An aspartate at the start of a helix, just past a tight glycine turn, is the most distinctive residue of this site. It belongs to the target, a SXP/RAL-2 family protein from Panagrolaimus with an Ani s 5-like cation-binding domain. The binder is an antibody Fv.

Target sequence: MSSSKREEMKKLFVDTIASTLNDEQKKKFNDIIDNKDLTKQQMRDQIKSFCESCGDATAAKFQEVHGKFEAKKAEYAAKIKENEGKLSAETKALLAQAKTIHEDLTITHAQEHEKMQALLGGAPASAKDELKALGEPFTDLLK

Starting design: VH: QVQLQQPGAEVVKPGASVRLSCKASGYTDTFYYMNWVKQRPGQGLEWIGNILTGNGITNHNEKFKSKATLTADTSSSTAYMQLSSLTSDDSAVYYCARKESSAGKGVYWGQGTTLTVSS VL: DVQMTQSPASLSVSVGETVTITCRASENIEGYLAWYQQKQGKSPQLLVYAAPNLAAGVPSRFSGSGSGTQYSLKINSLQSEDFGSYYCQHRKYPPGTFGSGTKLEIK

All structures and outcomes here come from computation, and none has been measured. Binder residues are marked HC for the heavy chain or LC for the light chain, and unmarked residues are the target's. Numbering runs sequentially along each chain, without an antibody numbering scheme.

In the starting model, that aspartate, Asp56, forms salt bridges with HC Lys99 and LC Arg91. CDR-H1 and CDR-H2 lie along the preceding helix, from Gln46 to Ser53, and CDR-H2 also reaches Lys28 and Ile32. Each candidate is built on and compared with the working design, the best one so far.

## Candidate 1: HC 31 and LC 32

With methionine in place of HC Phe31 and histidine in place of LC Tyr32, the modelled interface deteriorates sharply. The phenylalanine rests on Gln46 and hydrogen bonds through its backbone to Ser49, while the tyrosine covers Asp56, Ala57 and Ala60. The candidate cannot be placed reliably on the target, and the effects of the two substitutions cannot be separated.

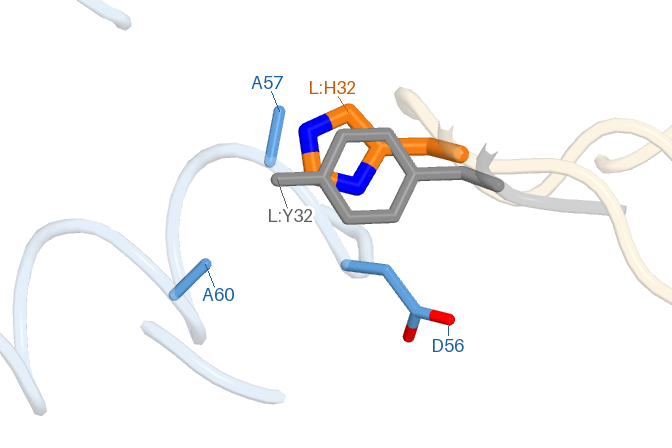
Histidine in place of LC Tyr32, with the old side chain gray, the new one orange, and target residues Asp56, Ala57 and Ala60 blue. Dashes in these pictures mark polar contacts in a single prediction; the text follows the consensus of the predictions, so the two can differ.

## Candidate 2: LC 32

Lysine in place of LC Tyr32 ranks far worse. A positive charge beside Asp56 looks attractive, but no dependable binding arrangement emerges. This working design may rely on the ring's broad contact with Asp56, Ala57 and Ala60.

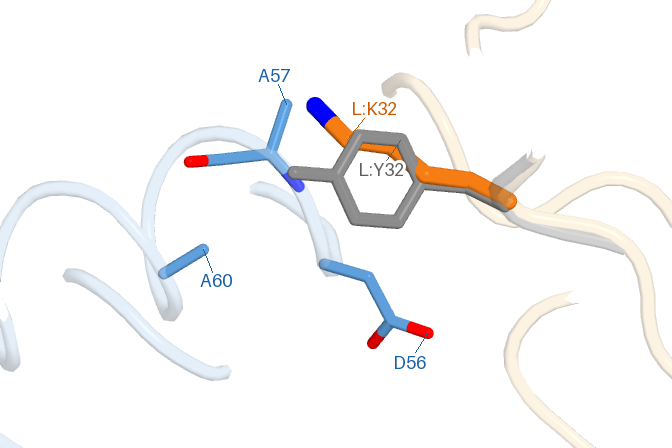
Lysine in place of LC Tyr32, laid onto the earlier design's pose beside Asp56, Ala57 and Ala60.

## Candidate 3: LC 32 and LC 94

Glycine in place of LC Tyr32, together with threonine in place of LC Pro94, is predicted to be highly damaging. Glycine removes the side chain that covers Ala57 and its neighbours, and threonine replaces a rigid ring seated against Cys54. Either could loosen its loop, though the modelled complex is too uncertain to show it.

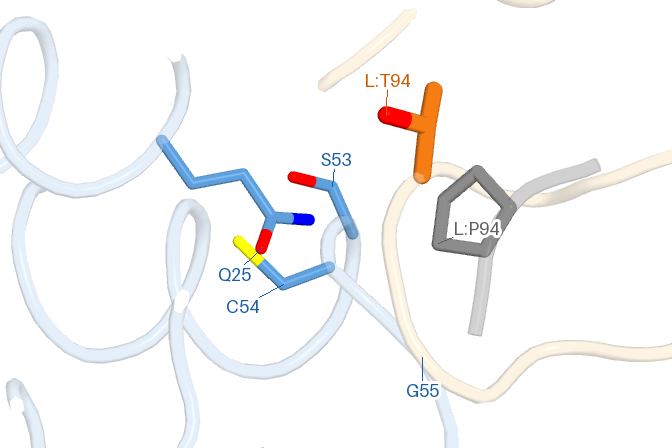
Threonine in place of LC Pro94, with Gln25, Ser53, Cys54 and Gly55.

## Candidate 4: HC 52

Tryptophan in place of HC Leu52 comes out far behind in the prediction. The leucine sits against Ser49 and Phe50 on the helix face. A bulky indole probably lacks room there, although there is no trustworthy structure in which to look for a clash.

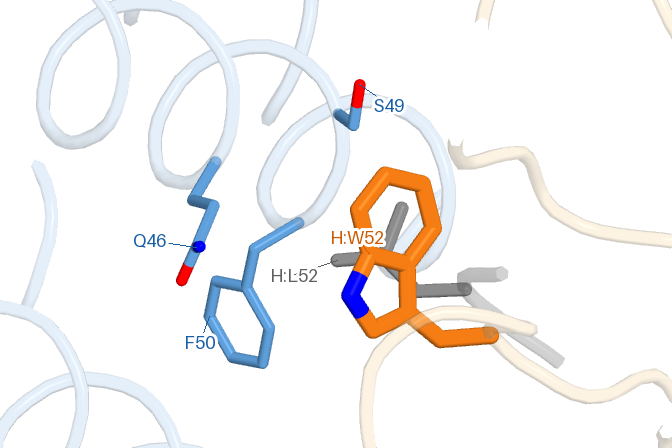
Tryptophan in place of HC Leu52, with Gln46, Ser49 and Phe50.

## Candidate 5: LC 32

For glutamate in place of LC Tyr32, the predicted effect is strongly negative, and the antibody's position becomes uncertain. Repulsion from Asp56 may contribute. Since lysine also fares badly, however, loss of the tyrosine's packing is the simpler inference on this background.

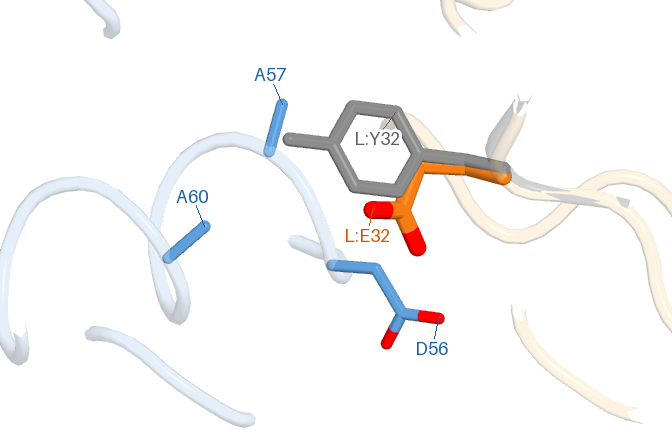
Glutamate in place of LC Tyr32, overlaid on the earlier design's pose with Asp56, Ala57 and Ala60.

## Candidate 6: HC 57

With proline in place of HC Ile57, the design ranks far worse. The isoleucine reaches across neighbouring helices to touch Lys28, Ile32 and Phe50, a largely nonpolar surface. Proline has less reach and could distort the backbone next to HC Thr58, which hydrogen bonds to Lys28. That remains conjecture, because the candidate has no well-defined placement.

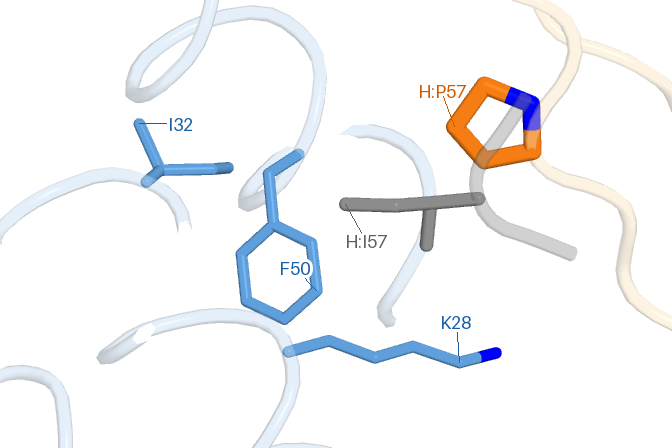
Proline in place of HC Ile57, with Lys28, Ile32 and Phe50.

## Candidate 7: LC 32 and LC 94

This candidate has isoleucine in place of LC Tyr32 and tyrosine in place of LC Pro94, and the modelled interface deteriorates greatly. A branched side chain may not reproduce the flat contact over Ala57 and Ala60, and a large ring may crowd Cys54. The new contacts cannot be read with confidence, and either substitution could be responsible.

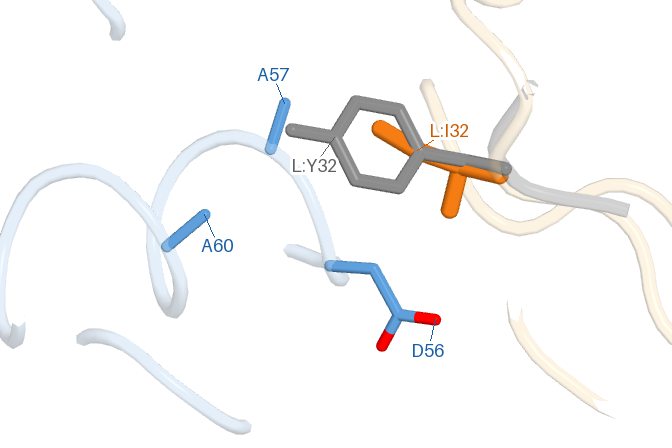
Isoleucine in place of LC Tyr32, set onto the earlier design's pose with Asp56, Ala57 and Ala60.

## Candidate 8: HC 55

Aspartate in place of HC Asn55 comes out behind in the prediction. The asparagine hydrogen bonds to Gln46, whereas the aspartate only grazes it, and HC Ile57 also loses contact with Ile32. The two side chains are similar in shape, so the added charge or the missing amide donor is the likely cause.

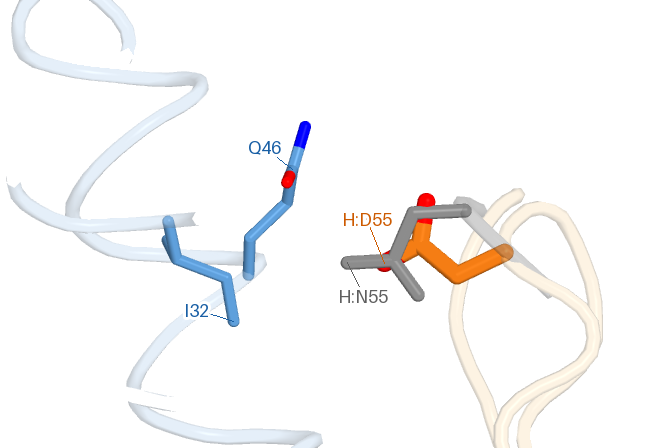
Aspartate in place of HC Asn55, with Ile32 and Gln46.

## Candidate 9: LC 91 and LC 94

Phenylalanine in place of LC Arg91, paired with valine in place of LC Pro94, is predicted to be severely damaging. The arginine lies against Asp56, forms a salt bridge with it and shares a backbone hydrogen bond. Phenylalanine cannot supply the charge, a plausible cost, but the proline against Cys54 is lost too, and no credible complex is available to inspect.

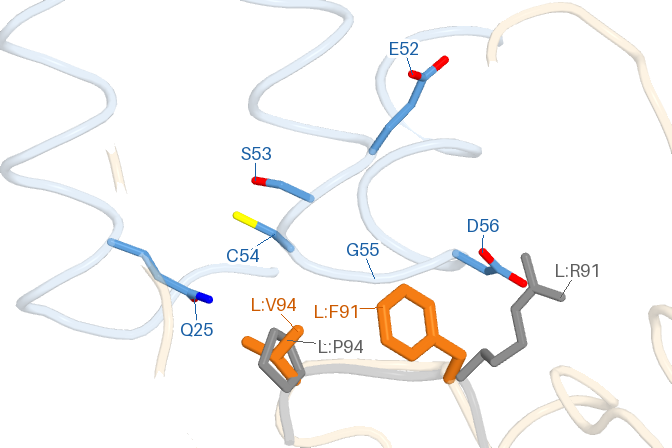
Phenylalanine in place of LC Arg91 and valine in place of LC Pro94, with Gln25 and Glu52 through Asp56.

## Candidate 10: HC 59

Tyrosine in place of HC Asn59 has a strongly negative predicted effect. The asparagine hydrogen bonds to the backbone of Ser53, near the helix end, where carbonyls tend to be exposed. Tyrosine is probably too long to keep that geometry, though its own contacts are unresolved. The starting sequence remains the working design.

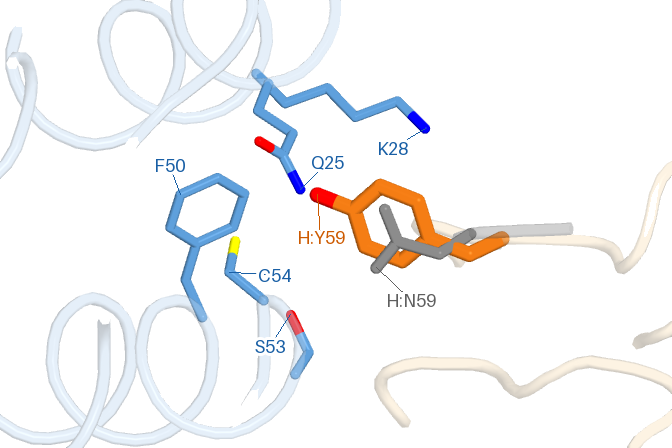
Tyrosine in place of HC Asn59, with Gln25, Lys28, Phe50, Ser53 and Cys54.

## Candidate 11: HC 33

With alanine in place of HC Tyr33, the modelled interface improves greatly. The tyrosine presses against Glu52 and Ser53, while the alanine touches only Ser53, so the contacts alone do not explain the gain. Perhaps removing the ring lets the helix settle more comfortably against the surrounding loops. This candidate becomes the working design.

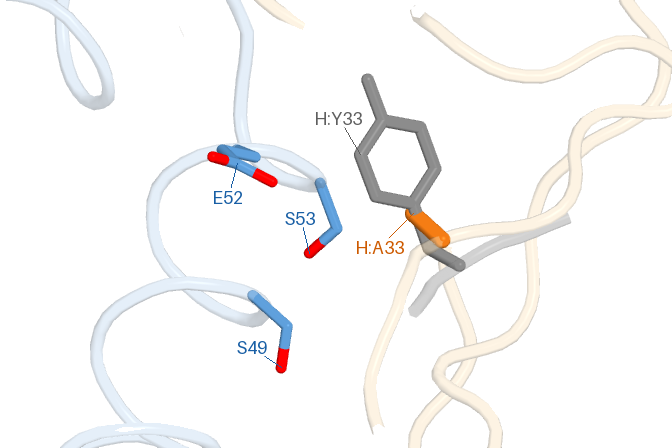
Alanine in place of HC Tyr33, with Ser49, Glu52 and Ser53.

## Candidate 12: LC 32

Lysine in place of LC Tyr32, now alongside HC Ala33, is predicted to be tolerated, ranking about level with the working design. It keeps contact with Asp56, without a salt bridge, and gives up Ala57 and Ala60. The contrast with candidate 2 suggests that HC Ala33 makes the interface less dependent on this tyrosine. The lysine is not carried forward.

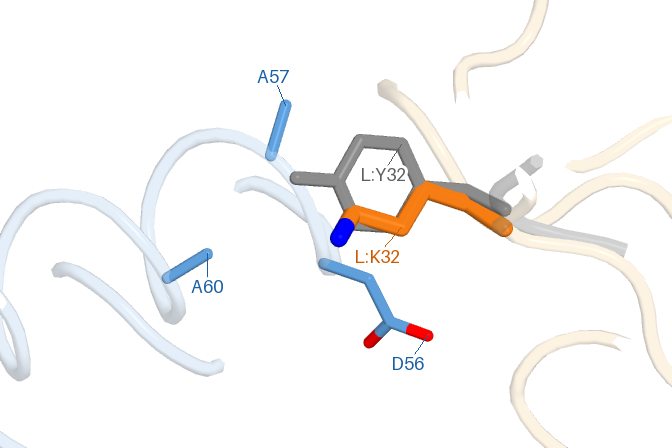
Lysine in place of LC Tyr32, with Asp56, Ala57 and Ala60.

## Candidate 13: HC 31 and HC 58

Leucine in place of HC Phe31 and histidine in place of HC Thr58 leave the prediction essentially unchanged. In the working design the phenylalanine meets Asp45 and Gln46, and leucine keeps both while adding Ser49. The hydrogen bond from HC 58 to Lys28 survives, as suits a bond made by the binder's backbone. Neither substitution is kept.

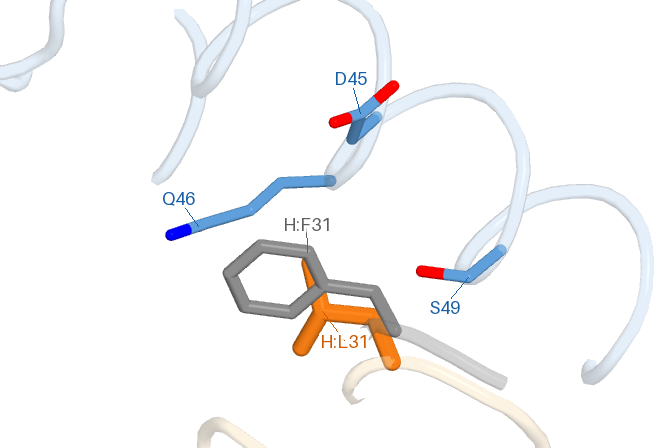
Leucine in place of HC Phe31, with Asp45, Gln46 and Ser49.

## Candidate 14: HC 52 and HC 101

Proline in place of HC Leu52, combined with tyrosine in place of HC Ser101, comes out ahead in the prediction. The serine has no consistent contact, whereas the tyrosine lies against Glu52, Asp56, Ala59 and Gln63 and hydrogen bonds to Asp56. Proline keeps the leucine's contacts with Ser49 and Ser53 but loses Phe50.

Elsewhere, HC Asp29 gains a salt bridge with Lys48, and the backbones of HC Phe31 and HC Ala33 gain hydrogen bonds to Lys48 and Glu52, respectively. In exchange, Gln46 loses its packing with HC Phe31 and its hydrogen bond with HC Asn55, and HC Ile57 leaves Ile32. The new tyrosine is a tempting explanation, but neither substitution is tested alone. Both are kept.

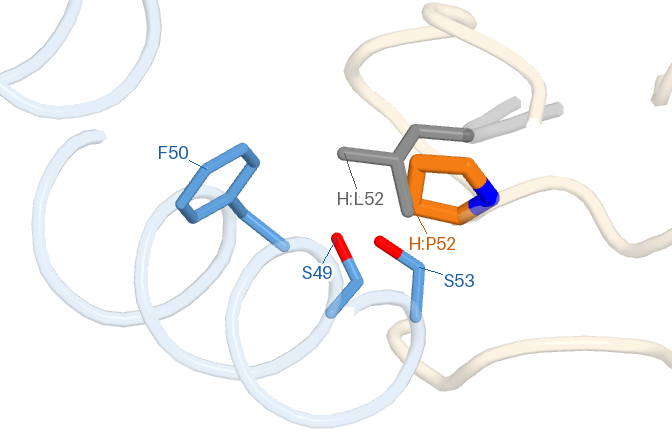
Proline in place of HC Leu52, with Ser49, Phe50 and Ser53.

## What the target wants

The best design overall is candidate 14, which carries HC Ala33, HC Pro52 and HC Tyr101 and ranks far better than the start, with a confidently predicted interface.

Final design: VH: QVQLQQPGAEVVKPGASVRLSCKASGYTDTFYAMNWVKQRPGQGLEWIGNIPTGNGITNHNEKFKSKATLTADTSSSTAYMQLSSLTSDDSAVYYCARKEYSAGKGVYWGQGTTLTVSS VL: DVQMTQSPASLSVSVGETVTITCRASENIEGYLAWYQQKQGKSPQLLVYAAPNLAAGVPSRFSGSGSGTQYSLKINSLQSEDFGSYYCQHRKYPPGTFGSGTKLEIK

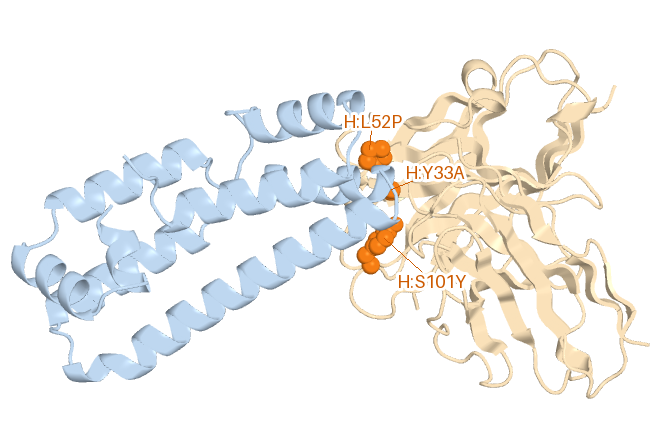
The whole final complex, with the target pale blue, the binder pale orange and the side chains that differ from the start as orange spheres.

The predictions favor a binder centred on Ser53 and Asp56. Around Asp56, the best design offers a positive charge from LC Arg91 and packing from HC Lys99, HC Tyr101 and LC Tyr32. The short amides of HC Asn50 and HC Asn59 hydrogen bond to the backbone of Ser53, while LC Pro94 meets Cys54 and HC Ile57 lies against Lys28.

Against the helix face, they favor compact side chains, most clearly alanine at HC 33. Proline at HC 52 is favored in combination with tyrosine at HC 101. LC 32, HC 31 and HC 58 allow some variation once HC Ala33 is present.

The predictions disfavor tryptophan at HC 52, tyrosine at HC 59, proline at HC 57, aspartate at HC 55, and replacing LC Arg91 and LC Pro94 together with hydrophobic residues. These cautions all come from the starting background, and lysine at LC 32 shows how much a substitution's predicted cost can depend on the rest of the interface.